# Substitutions in a minibinder against a cyanobacterial Crp-type protein

The target was an HTH Crp-type domain-containing protein from Cyanobacteriota, of which this sequence may be one domain. Its site was formed by helices, strands and loops that mixed nonpolar side chains with polar and charged ones.

Target sequence: MMNTSLMLSQFNHSAIQTFKRREFLPLSTTTLWQIETGAVRTLTFTENGLAIPLGLWGTGDIVGQPLVRIYPCQIECLVDVKAHTLNFGQFESLNQVMLSHIYQMQDLLQMRSGQVPQRLWQLLKWLAHKFGSETKQGVLVEIRLTHQDMADVIGTTRVTVTRLLQQFEQEGAISRLGKRGFLWHC

Starting binder, 70 residues: SAAEERRIRMNAELGDLLEEKMKIVGRLVKKAAETDDPEKIRRYIDLANKPYDEFVVESQGIVDASAAEA

Here is the predicted structure of the unmutated complex.
């Protein structure tokens, strides 16, 4: 009984860690995290300290400083997160993970082009695709992006995002669920 | 085995290539965030696609070289 308890305790303490919303994941040149629950964003920053989103990641995704390669780098929890570390040198699918990070940076980069309403529309559609769950009421997107977080992705102001989301809701394209996210109807 | 060693070496070379492309694309994302100029943003998008095209060509070369050793 004592040996079983000690083994379970060591396994749990060494395998899964919990982080609160807006905490940063610990980084090193060799640390990779796999997300068990929740969502994170990878960031870099301007010289003035303004956040530049590089990617949005959820359950099953792998993130870490070795996968960002832009400095400075932070990985911020968008909600409460459970994650565990992976052994960098033993991960045989690392090339596919690196490729997925390149693809997402390209996706987000394309969302900075075009008219702002179309940029926000593309972001909402992209979020519905990556994070959405089908329901009878529409595609439920349970990611807690603030209007400022969205503005940082598409290269506009928080005020503009607020106005456009209100417009999209009035047109029936989305239904906002407060802090819980939104329903996508298209 | 020799086949396993070739595969490991090929994967390492592909990894180094992907790291290089990741750095380039990441810098272009940062540059795009630092301007409001739509022509510059369009250029950065175009340049970001170049590392992918180069990756396809270079990765095929790595795969072909590995196969030729067999």
């Amino acid at each position: 009984m004592m040996n079983t308890s000690l083994m379970l305790s060591q396994f749990n303490h060494s395998a899964i860690q919990t982080f609160k919303r807006r905490e940063f994941l610990p980084l090193s040149t060799t640390t990779l995290w796999q997300i068990e629950t929740g969502a994170v964003r990878t960031l870099t920053f301007t010289e003035n300290g303004l956040a530049i989103p590089l990617g949005l990641w959820g359950t099953g995704d792998i993130v870490g400083q070795p996968l960002v390669r832009i400095y400075p780098c932070q990985i911020e929890c968008l909600v409460d997160v459970k994650a565990h570390t992976l052994n960098f040198g033993q991960f045989e699918s690392l090339n596919q993970v690196m490729l997925s990070h390149i693809y997402q940076m390209q996706d987000l980069l394309q969302m900075r082009s075009g008219q702002v309403p179309q940029r926000l529309w593309q972001l909402l559609k992209w979020l519905a695709h990556k994070f959405g769950s089908e329901t009878k009421q529409g595609v439920l997107v349970e990611i807690r992006l603030t209007h400022q977080d969205m503005a940082d992705v598409i290269g506009t102001t928080r005020v503009t995002v607020t106005r456009l989301l209100q417009q999209f809701e009035q047109e029936g394209a989305i239904s906002r669920l407060g802090k819980r996210g939104f329903l996508w109807h298209c | 085995s020799a086949a396993e060693e070739r595969r490991i070496r090929m994967n390492a070379e592909l990894g180094d290539l992907l790291e290089e492309k990741m750095k380039i694309v990441g810098r272009l994302v940062k540059k795009a965030a630092e301007t409001d100029d739509p022509e510059k943003i369009r250029r950065y998008i175009d340049l970001a696609n170049k590392p992918y095209d180069e990756f396809v060509v270079e990765s095929q070369g790595i795969v072909d070289a590995s196969a030729a050793e067999a």

All structures and outcomes came from computation, not laboratory measurement. Each candidate was made from, and compared with, the template, meaning the best design so far.

1. A32D in the binder's first helix and A48T in its second were predicted to diminish binding greatly. Ala32 had grazed the target's Leu109 and Arg112, and the Ala48 backbone had hydrogen-bonded to target Gln106. Larger, more polar groups may have fitted poorly, but no reliable pose emerged to show this.

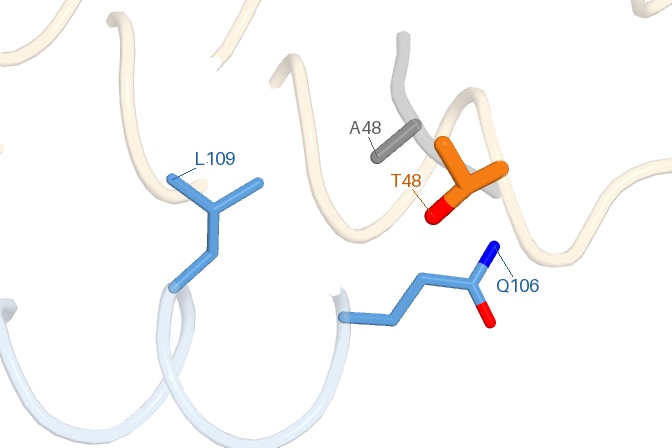
A48T, with the old side chain in gray, the new one in orange, and target Gln106 and Leu109 in blue. Dashes in these pictures mark polar contacts in a single prediction; the description keeps to bonds found in a majority of the models.

2. With L14S in the first helix and I41Q in the second, the modelled interaction got much weaker. Leu14 had brushed target Asn95, while Ile41 had rested against target Arg112 and Ser113. The candidate could not be placed confidently; losing nonpolar surface at either position was a possible cause.

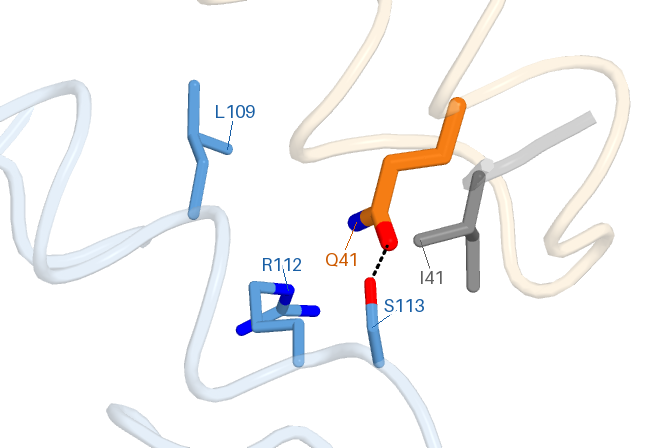
I41Q beside target Leu109, Arg112 and Ser113.

3. The candidate carrying M22E and A32D, both in the first helix, was predicted to bind far more weakly. Met22 had nestled among target Leu67, Arg69, Met98 and Ile102, a mostly oily patch where burying a charge would probably be costly. No dependable pose resulted, and neither substitution could be blamed alone.

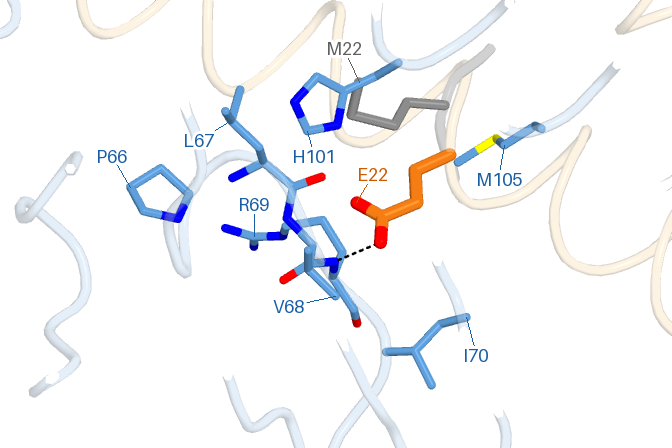
M22E among target residues including Leu67, Arg69, Ile70 and Met105.

4. E34T in the first helix and A48E in the second left predicted binding about the same, so the template stayed. Thr34 kept little of Glu34's contact with target Thr46. Glu48 lay against target Gln106 in place of a backbone hydrogen bond. Elsewhere, new packing on target Ile70 and Ile102 may have offset lost contact with Tyr103.

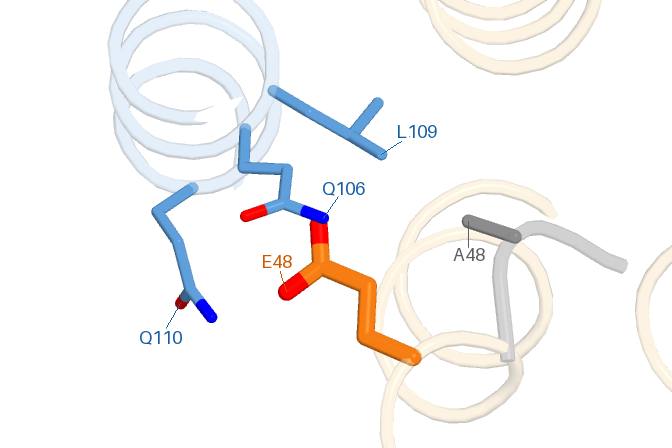
A48E near target Gln106, Leu109 and Gln110, with the old binder laid onto the new pose.

5. L14I in the first helix and Y52F in the second were predicted to boost binding, and both entered the template. Position 14 still only skimmed target Asn95. Tyr52 had touched and hydrogen-bonded to target Tyr103, whereas Phe52 reached target Leu99, Ile102, Tyr103 and Gln106. Without its hydroxyl, the ring may have settled better on this largely nonpolar surface, although Y52F was not tested alone.

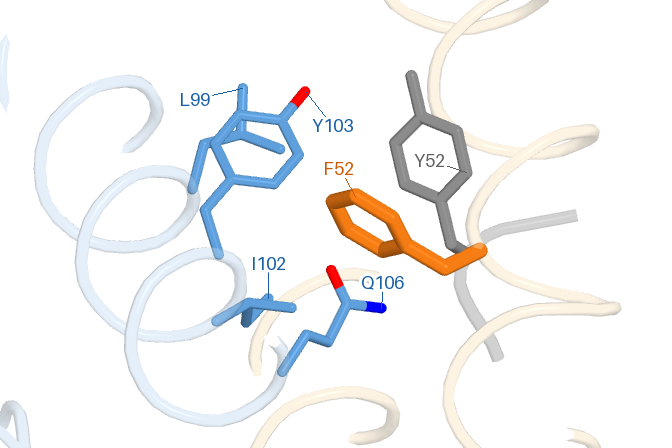
Y52F with target Leu99, Ile102, Tyr103 and Gln106.

6. The modelled interaction held steady with K21I and R27G in the first helix, and neither was kept. Ile21 met target Ile102 as Lys21 had, suggesting that the contact needed only hydrocarbon. Arg27 had scarcely reached target Ile70, so glycine gave up little.

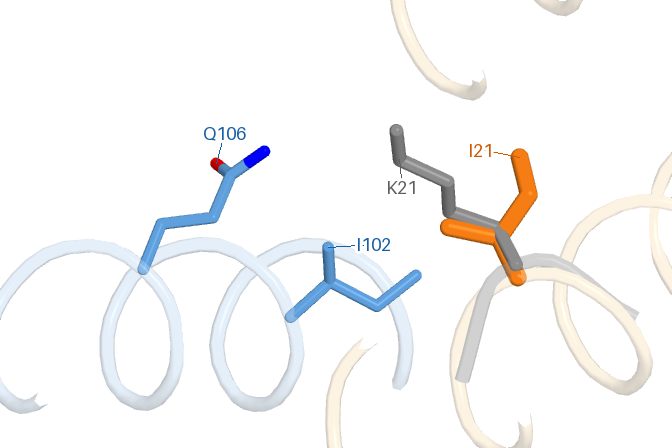
K21I next to target Ile102 and Gln106.

7. With F52M and D53N in the second helix, the candidate was predicted to bind more tightly and became the template. Met52 retained only target Ile102 and Gln106 from the ring's partners, and position 53 had no stable contact before or after. These local contacts did not explain the gain. Farther away, binder Asn11 gained contact with target Ser93, and binder Ile14 and Gly15 with target Asn95.

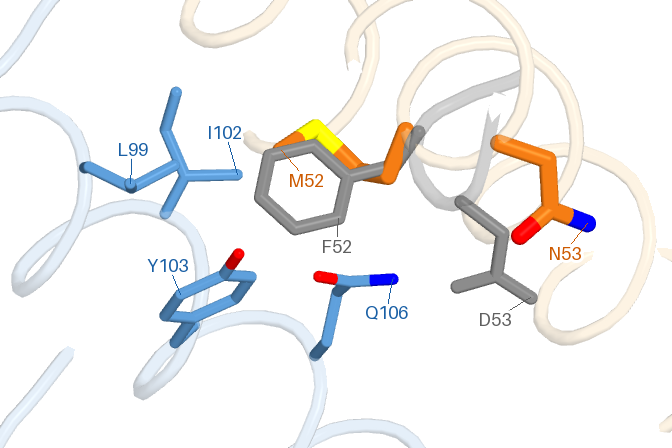
F52M and D53N with target Leu99, Ile102, Tyr103 and Gln106.

8. L18F in the first helix and I45Y in the second made little difference to predicted binding and were set aside. In a shifted pose, Phe18 kept target Met98 and Ile102 but exchanged Asn95 and Leu99 for Leu67, Val68 and Arg69. Tyr45 kept target Leu109 and swapped Gln110 for Arg112. The rings appeared to be accommodated without net benefit.

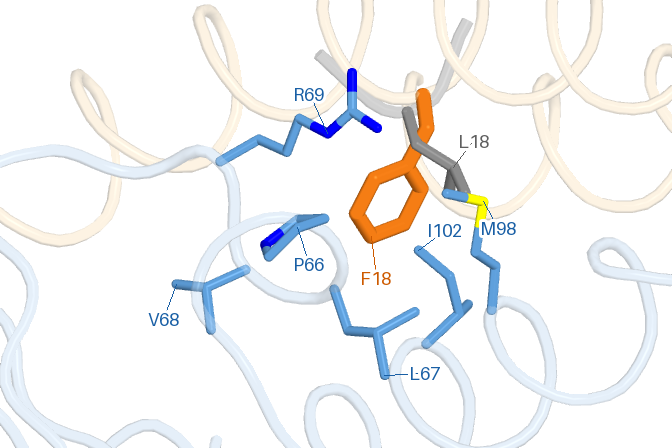
L18F near target Leu67, Val68, Arg69, Met98 and Ile102, with the old binder laid onto the new pose.

9. I14L in the first helix and I45R in the second made the modelled interaction stronger, and both were carried forward. Arg45 preserved isoleucine's packing on target Leu109 and Gln110 while adding hydrogen bonds to Gln110 and Ser113, as a long chain with a polar tip can. The pose shifted: restored Leu14 reached target Leu94 and Met98 besides Asn95, and binder Arg7 and Asn11 bonded to the target backbone at Gln90 and Phe88, respectively. Either substitution could have contributed.

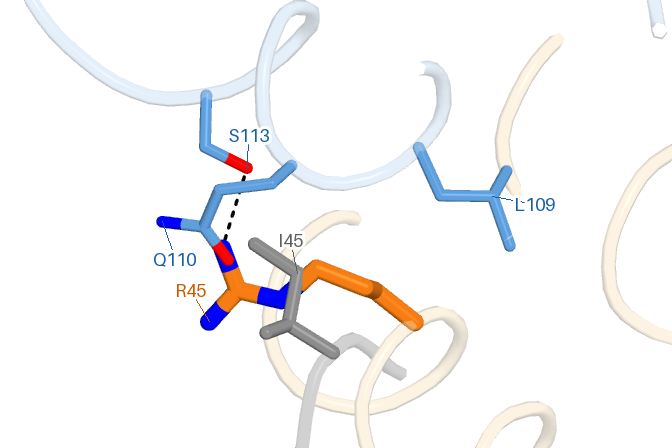
I45R alongside target Leu109, Gln110 and Ser113.

10. Predicted binding was essentially unchanged by M22Q and E34D in the first helix, and the template stood. Gln22 lost methionine's packing on target Ile102 and Met105 but hydrogen-bonded to the backbone of target Val68, perhaps an even trade. The shorter Asp34 only grazed target Thr46, against which Glu34 had rested.

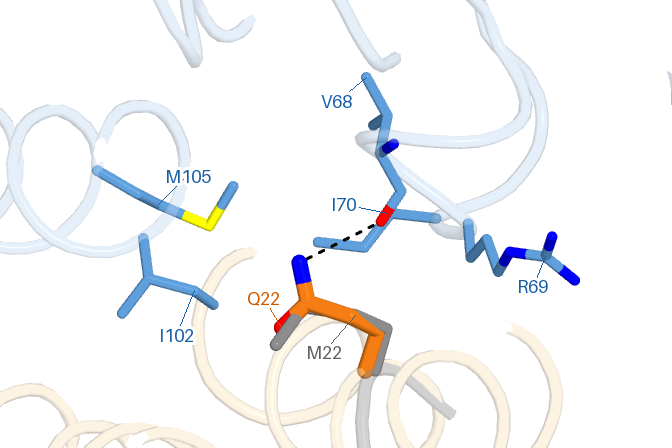
M22Q with target Val68, Arg69, Ile70, Ile102 and Met105.

11. N11F and V25L, both in the first helix, were predicted to diminish binding. Asn11 had hydrogen-bonded to the backbone of target Phe88, Gly89 and Phe91. Phe11 leaned on target Phe88 and Leu94, but its ring could not replace those bonds, a likely cost. Position 25 remained marginal, and binder Arg7 and Arg45 also lost hydrogen bonding.

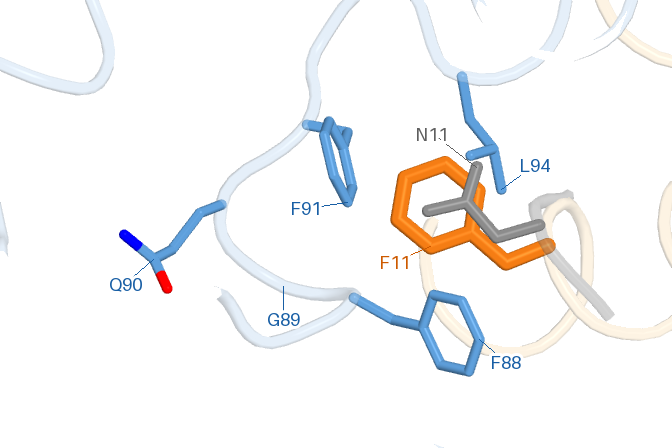
N11F beside target Phe88, Gly89, Gln90, Phe91 and Leu94.

12. The candidate with R7Q in the first helix and R45L in the second was predicted to bind about as tightly as the template, which was retained. Gln7 gave up the salt bridge to target Glu92 and bonded to the target backbone at Phe91 instead of Gln90. Leu45 lacked arginine's hydrogen bonds but contacted target Leu109 and Arg112. Neither binder arginine therefore seemed indispensable.

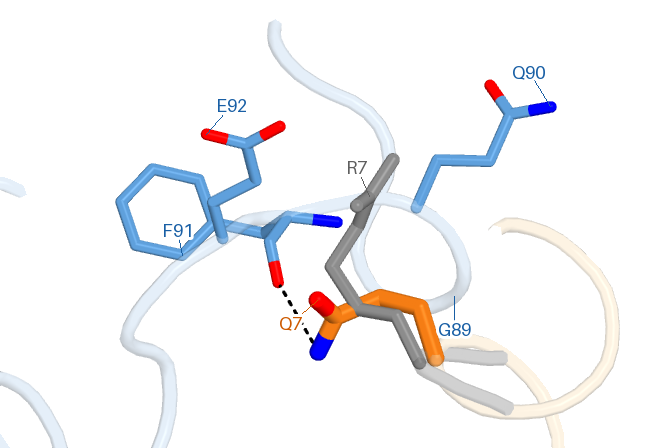
R7Q near target Gly89, Gln90, Phe91 and Glu92.

13. After I8Y and G15E in the first helix, the modelled interaction got weaker. Both original residues had made only faint contacts. Tyr8 found no lasting partner, while Glu15 formed a salt bridge with target Arg69 and touched Met98. However, the pose moved, and binder Asn11 lost its bonds to target Phe88 and Gly89. Adding a side chain at position 15 may have displaced the helix.

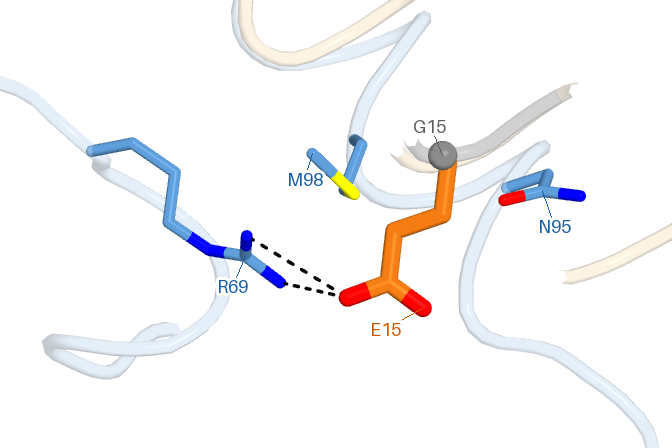
G15E with target Arg69, Asn95 and Met98, the old binder laid onto the new pose.

14. R45I and M52L in the second helix were predicted to diminish binding sharply. Ile45 kept packing on target Leu109 and Gln110 without the hydrogen bonds, and Leu52 traded target Met105 for Tyr103. The binder shifted, and its Arg7 and Asn11 lost bonds to the target backbone. Since Leu45 had been tolerated, missing hydrogen bonds at that position seemed an incomplete explanation; side-chain shape at either site may have mattered.

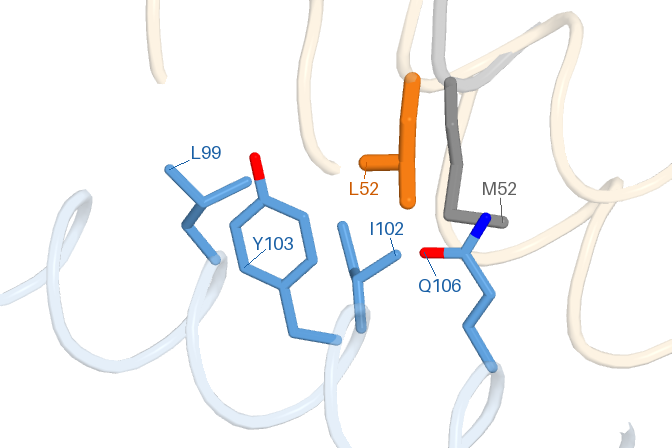
M52L by target Leu99, Ile102, Tyr103 and Gln106, with the old binder laid onto the new pose.

15. With G15Q and V29I in the first helix, the candidate was predicted to bind more weakly. Gln15 hydrogen-bonded to target Arg69, and Ile29 kept target Leu109 while exchanging Ile52 for Leu54 and Met105. Binder Arg7 and Asn11 lost bonds to the target backbone, as in the G15E candidate. That hinted at a preference for glycine, though neither candidate isolated position 15.

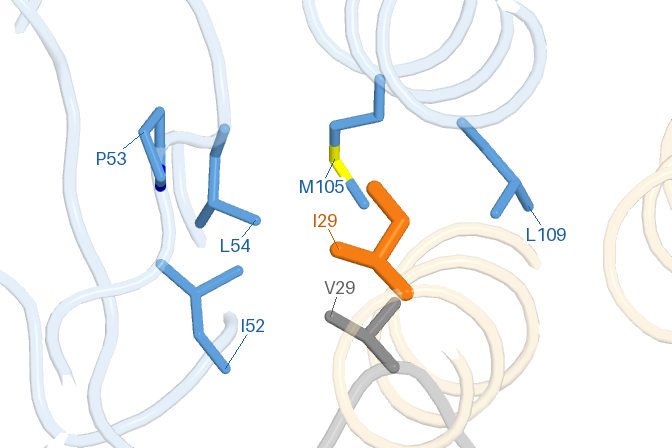
V29I among target Ile52, Pro53, Leu54, Met105 and Leu109.

16. L14F and V29E in the first helix made the modelled interaction far weaker. In an altered pose, Phe14 left target Leu94, Asn95 and Met98 for Ile102, and Glu29 left target Ile52 and Leu109 for Leu50. Binder Arg7 and Asn11 again lost bonds to the target backbone. The bulky ring, the charge on a nonpolar patch, or both could have been responsible.

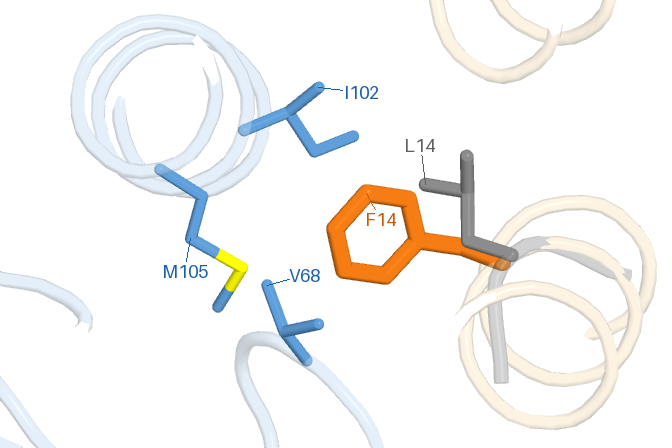
L14F with target Val68, Ile102 and Met105, the old binder laid onto the new pose.

The best design was candidate 9, which differed from the start by I45R, Y52M and D53N. It was predicted to bind far more tightly than the start, with a confidently modelled interface.

Final sequence: SAAEERRIRMNAELGDLLEEKMKIVGRLVKKAAETDDPEKIRRYRDLANKPMNEFVVESQGIVDASAAEA

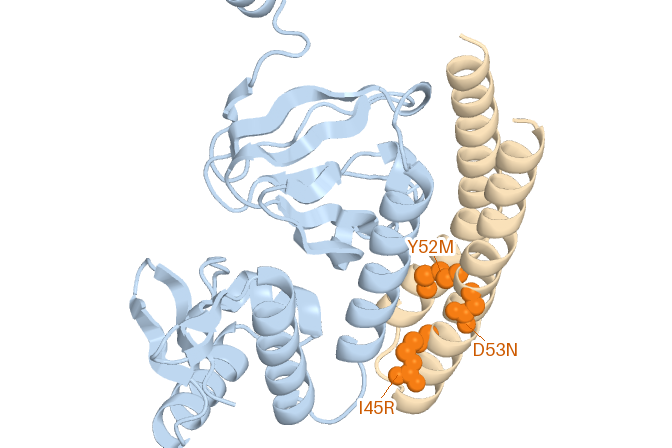
The final complex, with the target in pale blue, the binder in pale orange and side chains that differ from the start as orange spheres.

Overall, the predictions favored a nonpolar core. Binder Leu14, Leu18, Met22, Met52, Phe55 and Val56 covered the target's helical surface from Leu94 to Gln106, while binder Val29 and Ala33 met target Ile52. At position 52, flexible methionine featured in the best candidates, and position 22 also tolerated neutral glutamine.

Around that core, they favored polar partners: binder Asn11 for the target backbone at Phe88, Gly89 and Phe91, arginine or glutamine at position 7 for the backbone nearby, Glu19 for target Arg69, and Asn53 for target Gln106. Position 45 suited a side chain that packed on target Leu109, with arginine adding hydrogen bonds.

Although substitutions came in pairs, the predictions argued against acidic residues at binder positions 22, 29 and 32, phenylalanine at 11 or 14, long side chains at 15, and the combinations L14S with I41Q and R45I with M52L. Once Asn11's bonds to the target backbone had formed, every candidate that lost them was predicted to bind more weakly, whatever contacts it gained.